Target, the immunity protein Imm1 from Cyanophyceae: MFVLDLSVEKWVGPLDEGHLIDNPTWQQIESAICELDGKTKTLVTLGADEETYMTIGGGKGGKYIVSVTFDNIDFYNSVDRSLGSKMEKLVVGGQLGNYPAKISVDLQTALLAAQTFARSGELEESVTWENSESLAMVGSAR

Starting binder, a 63-residue minibinder: MEREILEVNRVWEVIDKKLYVTFNIYYIEGGEEKEKTVRLEGMTPKDLVGFSSEEKILELLEQ

Co-folded model of the target and the binder:
Amino acid sequence: MFVLDLSVEKWVGPLDEGHLIDNPTWQQIESAICELDGKTKTLVTLGADEETYMTIGGGKGGKYIVSVTFDNIDFYNSVDRSLGSKMEKLVVGGQLGNYPAKISVDLQTALLAAQTFARSGELEESVTWENSESLAMVGSAR
Amino acid sequence: MEREILEVNRVWEVIDKKLYVTFNIYYIEGGEEKEKTVRLEGMTPKDLVGFSSEEKILELLEQ
């Protein structure tokens, strides 16, 4: 597959005991995304190299933030344009953050986007993507 | 010296095509609540896997 590594979290209080899986199978990636609960597992990263990766964060309430970069400069977020810009709280990477509702997607959308990226390094065509100059999965607990 | 980590917050920023992460660490030392801020460059989400372990956070506090 295009993706060469899979990171998973294990939050115990303020500390993460997460680990990396080298050369993951799609089944391992799918399981990791499905295990996101917005609590002990709040972020999955699918890596091809240091500049090329997808992050899938969240899980609480069946809501996910999906972001892809190919250069650590431009980030592409999955969007549901039927949703507005009202802010919703999600835990991503162990951090409570505020995200516009439109960038949260459901599990089916996250899995489809992840499968296409993991296999071919492409943005899934049936998903709407919007470019951002900042890392959308980074929420501030300010 | 004995420390208890209470909370770790991380904020990512892209500045001049580089990723930076700022850690805000809240902890107890000698019965007092304390806070330290540490900024690291060149950190991606992948680089942070296991980086919020107790060992790593204590290392950041020693800088």

The site on Imm1 combined strand residues, including Asp5, Ser7, His19, Tyr53 and Gln95, with loop residues such as Trp11, Pro14 to Asp16, Asn72, Ile73 and Leu135. The starting binder met it with its first strand, the loop holding Lys17, the loop from Thr44 to Ser52 and the start of its helix. All structures and effects on binding described here were computed, not measured.

The first design made the substitution L19F on the binder's second strand, where Leu19 grazed the target's Asn72. With phenylalanine in place, predicted affinity held. The ring packed against the target's Leu135, but binder Trp12 lost its contact with that same residue, and contacts with the target's Gln95 and Tyr53 also lapsed. Gains and losses may have cancelled, and the starting binder remained the baseline.

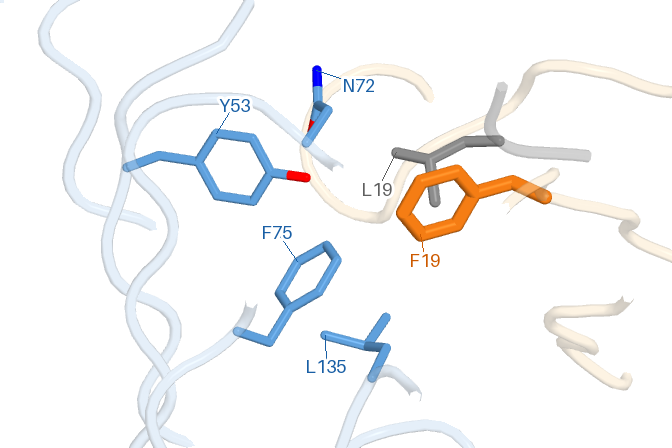
L19F beside the target's Tyr53, Asn72, Phe75 and Leu135, with the old side chain gray, the new one orange and target residues blue. These views use one predicted model apiece and draw its polar contacts as dashes; the description keeps to bonds found in a majority of the models.

I5K changed a first-strand isoleucine that rested on the target's Pro14 and Leu15. In this variant the predicted interaction was weakened. The lysine variant could not be placed reliably on the target, so its contacts were unknown. A charged side chain was probably a poor partner for these nonpolar residues, and Ile5 was kept.

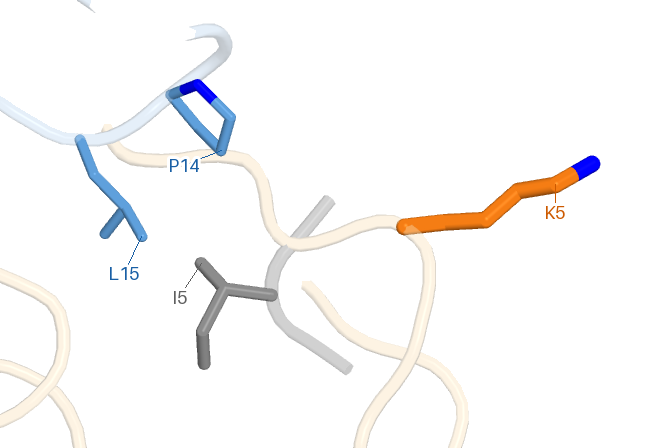
I5K laid onto the earlier design's pose, with the target's Pro14 and Leu15.

The next design combined E4K and S53D. Binder Glu4 had no consistent contact, and Ser53, in the loop before the helix, only brushed the target's Leu15 and Asp16. For predicted binding, the pair was inconsequential. Both new residues were as peripheral as the old ones, which may explain why the altered charges mattered so little. Binder Val49 gained the target's Gly18, while backbone hydrogen bonds to its Gln95 and Asp16 were lost. Neither substitution was kept.

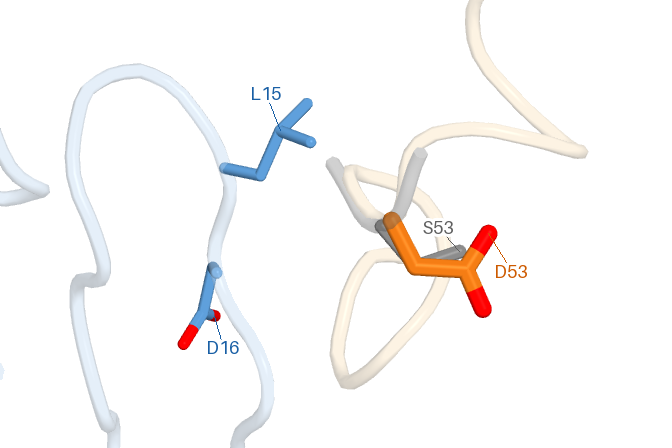
S53D near the target's Leu15 and Asp16.

S53N was then paired with E54D, at the helix residue that packed on the target's Leu15, next to the lightly engaged Ser53. With both in the binder, computed affinity stayed about level. Asn53 skimmed the same residues as serine had, the shorter Asp54 barely reached Leu15, and binder Val8 lost its backbone hydrogen bond to the target's Gln95. These contacts apparently counted for little here, and the baseline stood.

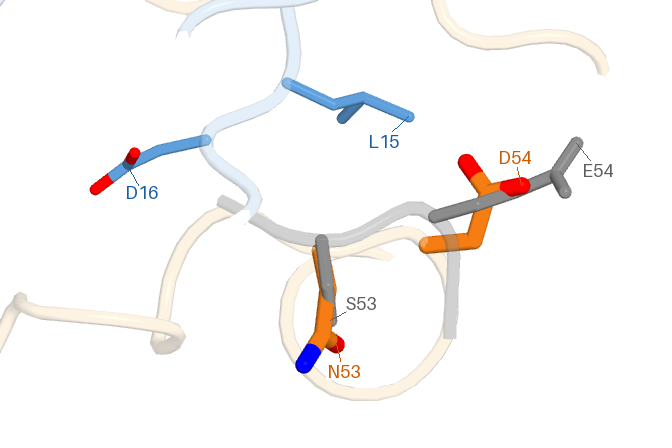
S53N and E54D with the target's Leu15 and Asp16.

S52G removed a loop side chain that lay against the target's Trp11, at a residue whose backbone hydrogen-bonded to that of the target's Asp16. In the glycine variant the modelled interaction was strengthened. The backbone bond survived and the binder shifted: its Glu7 formed a salt bridge with the target's Arg142, Trp12 reached Leu43, and Val14 reached Asn72. Binder Thr44 and Pro45 lost Tyr53 and Thr55 respectively, and Lys46 lost its salt bridge to Asp5. Glycine's small size and backbone freedom may have let the binder settle into a better fit. This design became the baseline.

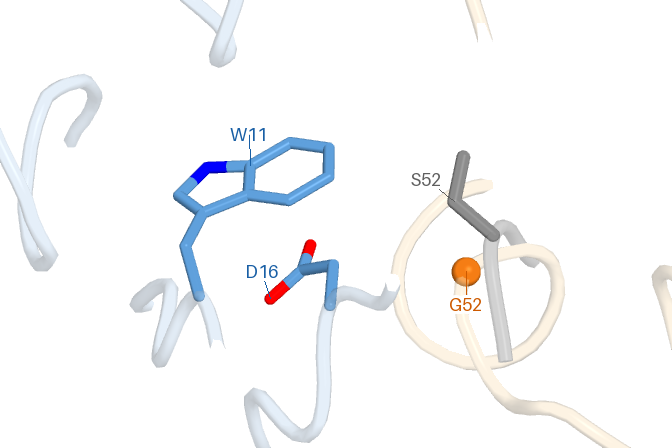
S52G with the target's Trp11 and Asp16.

Y26D replaced a second-strand tyrosine that leaned on Arg142, the target's C-terminal residue. For predicted binding, the substitution made little difference. Asp26 found no lasting partner, despite a charge complementary to arginine, while binder Ile5 picked up the target's Leu15. The tyrosine contact seemed dispensable, but the substitution was not adopted.

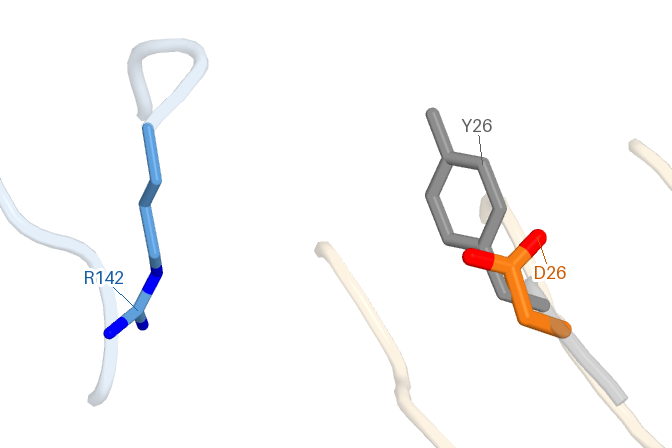
Y26D and the target's Arg142.

K17H altered a loop lysine that formed a salt bridge with the target's Glu51 and packed on Ile73. With histidine there, expected affinity held. His17 gave up the salt bridge, kept Ile73, hydrogen-bonded to the backbone of the target's Asp71 and used its own backbone to bond to Asn72. One polar contact plausibly stood in for another, and Lys17 stayed in the baseline.

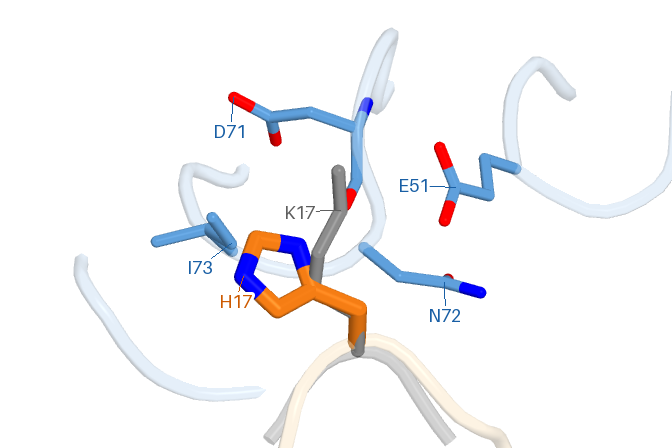
K17H among the target's Glu51, Asp71, Asn72 and Ile73.

N9R lengthened a first-strand residue that had only glancing contact with the target's Gln95 and Arg142. In this variant the predicted interaction was strengthened. Arg9 packed against Gln95 without forming a salt bridge, so the benefit probably came from a longer side chain covering the glutamine more fully. The design became the new baseline.

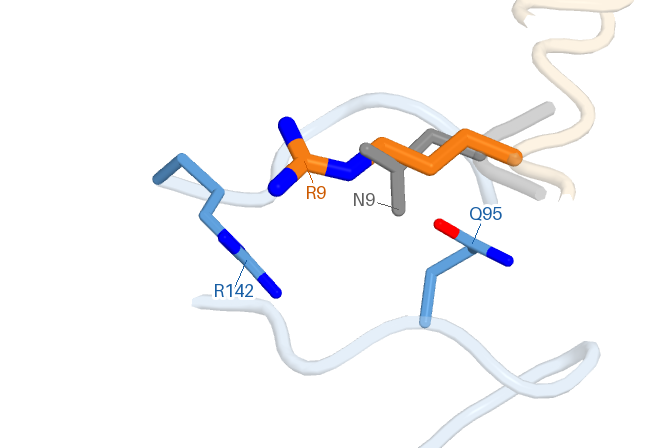
N9R with the target's Gln95 and Arg142.

K17R and S53T came together. Binder Lys17 was then salt-bridged to the target's Glu51, packed on Ile73 and bonded through its backbone to Asn72, while Ser53 still brushed Leu15 and Asp16. For computed binding, the pair was beneficial. Arg17 kept the Asn72 and Ile73 contacts but lacked the salt bridge, and Thr53 remained marginal. The contacts did not explain the gain, and neither substitution could be credited alone. Both entered the baseline.

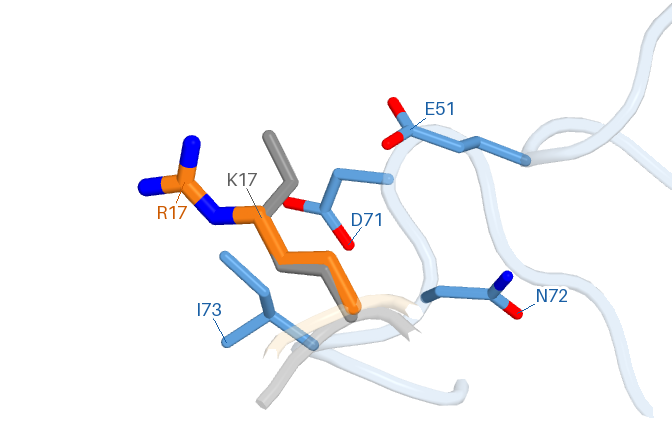
K17R with the target's Glu51, Asp71, Asn72 and Ile73.

Another design joined L19M and E54L, at a leucine that grazed the target's Asn72 and a glutamate that packed on its Leu15. With these in the binder, predicted affinity fell. Met19 packed on the target's Asn72 and Phe75, Leu54 kept Leu15, and binder Thr44 regained Tyr53. However, binder Arg10 lost a salt bridge to the target's Glu9 and its packing on Asp16, and Trp12 lost Met137. Those losses may have outweighed the added packing, and the pair was dropped.

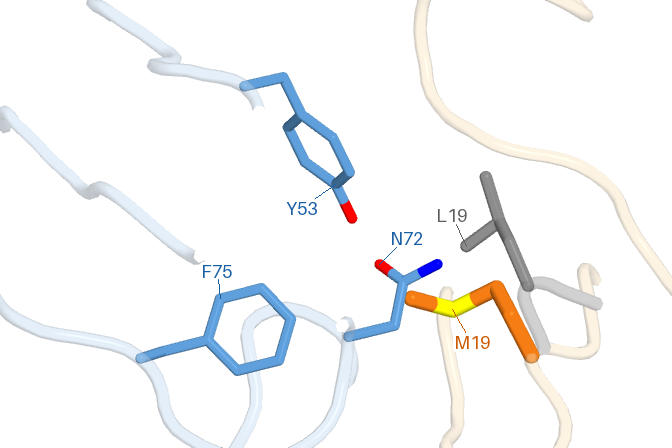
L19M with the target's Tyr53, Asn72 and Phe75.

I5N and L6W changed neighbors on the first strand, where Ile5 packed on the target's Pro14 and Leu6 barely met it. In this variant the modelled interaction was greatly weakened. Trp6 now lay on Pro14, Asn5 made no stable contact, and binder Lys46 lost the salt bridge to the target's Asp5 that had returned in the baseline. As with I5K, a polar residue at position 5 may have been costly, although the bulky tryptophan could also have been responsible. Neither was retained.

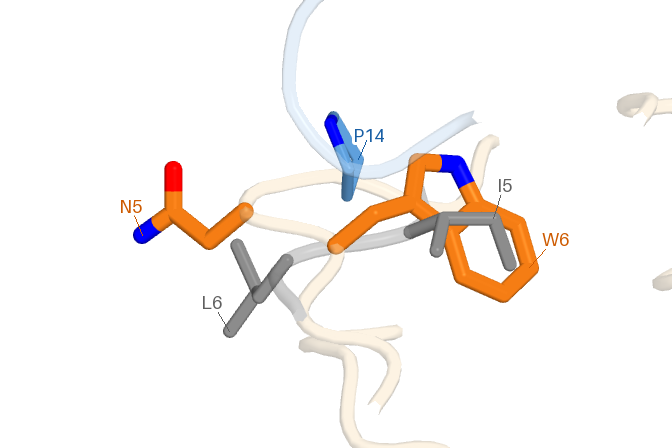
I5N and L6W at the target's Pro14, with the old binder laid onto the new pose.

L19M was also tried alone, again replacing the leucine at the edge of the target's Asn72. For predicted binding, it was very harmful. Met19 only skimmed the target's Tyr53, Asn72 and Phe75, and binder Arg10 lost its bridge to Glu9. Since phenylalanine had been tolerated in the starting binder, size alone was an unlikely cause. The flexible methionine may have supported the interface less well, and Leu19 was kept.

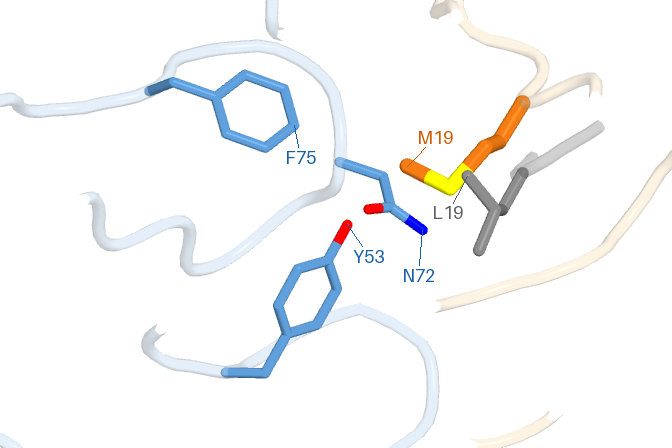
L19M with the target's Tyr53, Asn72 and Phe75.

I57L changed a helix residue in slight contact with the target's Leu15. With leucine there, computed affinity fell. Leu57 was just as marginal, but binder Arg10 lost its salt bridges to the target's Glu9 and Asp16 and bonded to the backbone of Gly93 instead. Binder Val14 and Leu19 gained packing on Ile73 and Asn72. The different branching may have acted indirectly, through the binder's own packing. The baseline was unchanged.

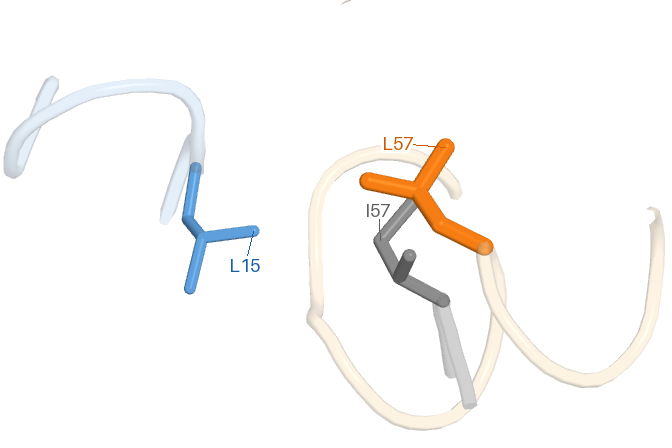
I57L beside the target's Leu15.

L19M and I57L were then combined, replacing residues that lightly touched the target's Asn72 and Leu15 respectively. In the double variant the predicted interaction was weakened. Met19 packed on the target's Met137, Leu57 stayed marginal, and binder Arg10 again lost both salt bridges, a likely contributor. The decline was smaller than with L19M alone, so the effects did not simply add. The pair was set aside.

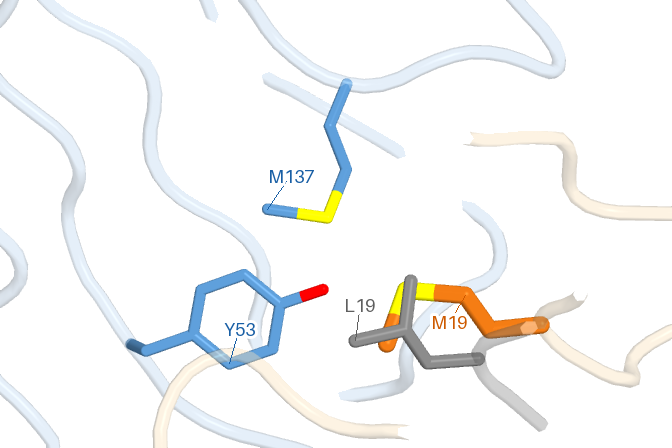
L19M with the target's Tyr53 and Met137.

V8I accompanied I57L in another design, where first-strand Val8 had just reached the target's Pro14 and Ile57 its Leu15. For modelled binding, the combination was harmful. Ile8 packed on the target's Trp11, Leu57 stayed peripheral, and the contacts gained with I57L alone reappeared. Binder Arg10 lost its packing on Asp16, Val14 lost Phe75, and Thr44 lost Glu50. I57L by itself could account for the decline, which the larger Ile8 did not offset. Neither was carried forward.

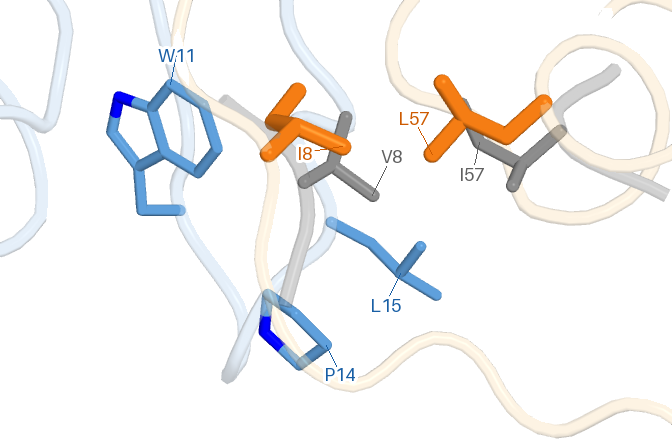
V8I and I57L with the target's Trp11, Pro14 and Leu15.

V14T put a hydroxyl in place of a methyl group on a first-strand valine that packed against the target's Asn72, Phe75 and Leu135. With threonine in the binder, predicted affinity fell sharply. Thr14 lost Leu135 and only grazed the other two. Binder Thr44 and Pro45 gained the target's Tyr53 and Thr55, while Arg10, Thr44 and Val49 lost packing on Asp16, Glu50 and Ser7 respectively. Valine and threonine have nearly the same shape, so polarity in a largely hydrophobic patch was the likely problem. Val14 stayed.

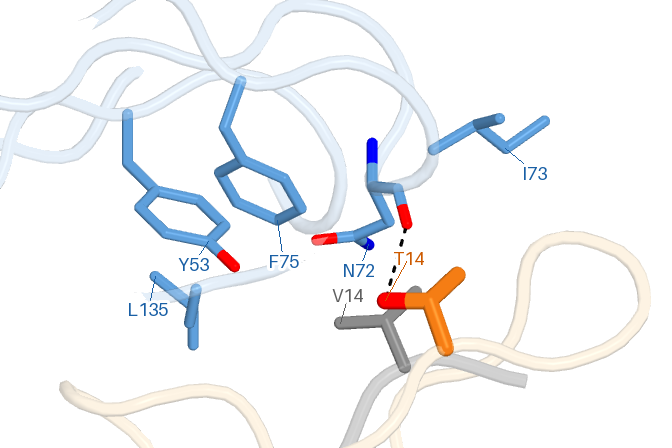
V14T among the target's Tyr53, Asn72, Ile73, Phe75 and Leu135.

R17P was paired with E54D. Binder Arg17 packed on the target's Ile73 and made a backbone hydrogen bond to Asn72, while Glu54 packed on Leu15. In this variant the computed interaction was greatly weakened. Pro17 lost the hydrogen bond and barely met Ile73, whereas Asp54 kept Leu15. The binder shifted, its Thr44 gaining Tyr53 and its Arg10 losing both salt bridges. Proline, which is rigid and has no backbone NH, was the likelier cause, since E54D had been tolerated in an earlier pair. Both were discarded.

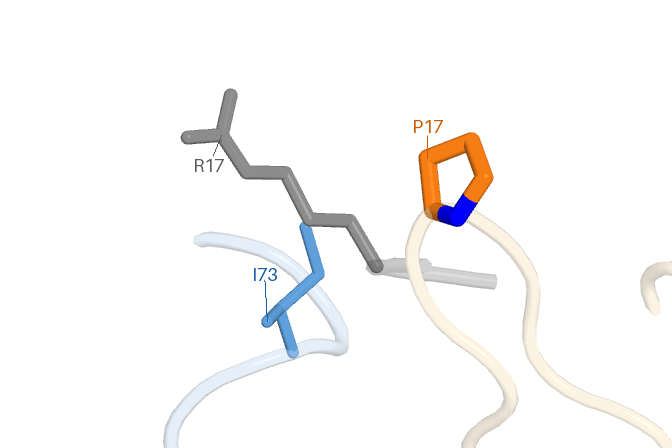
R17P at the target's Ile73, with the old binder laid onto the new pose.

R10L came with L19I. Binder Arg10 formed salt bridges with the target's Glu9 and Asp16, packed on Trp11 and Asp16, and bonded through its backbone to Gln95, while Leu19 grazed Asn72. For predicted binding, the pair was very harmful. Leu10 kept only the backbone bond, Ile19 packed on Asn72, and binder Trp12 and Val49 lost Met137 and Ser7 respectively. Removing the positive charge between two acidic residues probably mattered, although L19I was not tested alone. The baseline stood.

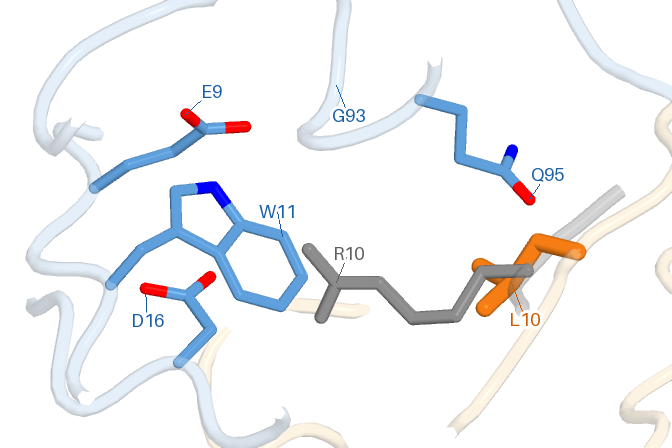
R10L with the target's Glu9, Trp11, Asp16, Gly93 and Gln95.

The best design carried N9R, K17R, S52G and S53T. It was predicted to bind far better than the starting binder, with a confidently modelled interface.

Its sequence: MEREILEVRRVWEVIDRKLYVTFNIYYIEGGEEKEKTVRLEGMTPKDLVGFGTEEKILELLEQ

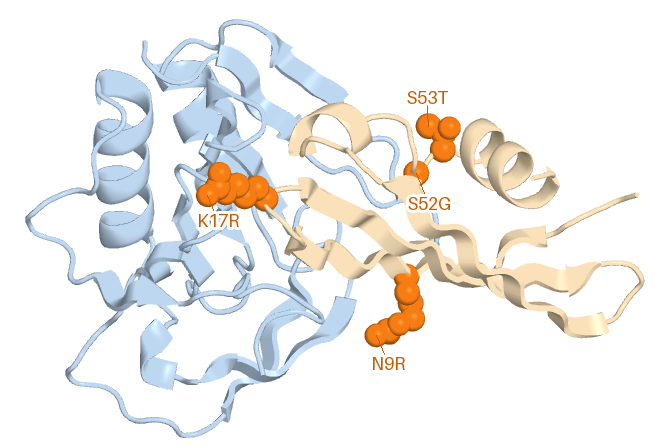
The final complex, with the target pale blue, the binder pale orange and the side chains that differ from the start as orange spheres.

Overall, the predictions favored a binder whose first strand carried much of the interface. That meant arginine at position 10 to meet the target's Glu9, Trp11 and Asp16, a long side chain such as Arg9 against Gln95, and nonpolar residues at 5 and 14, facing Pro14 and the Phe75 and Leu135 patch respectively. Binder Trp12, never varied, covered Leu43, Leu135 and Met137.

In the binder's loops, the predictions favored glycine at 52, with its backbone bond to the target's Asp16, and a residue at 17 able to bond to Asn72 through its backbone while packing on Ile73. Arg17 did best, though only tested alongside Thr53. Binder Thr44, Pro45, Lys46 and Val49 were never substituted and covered the target's Glu50, Tyr53, Asp5 and His19 respectively, while positions 4, 26 and 53 appeared permissive. The predictions argued against polar residues at 5 or 14, methionine at 19, leucine at 57 and probably proline at 17. Added packing did not rescue designs in which Arg10 lost its salt bridges.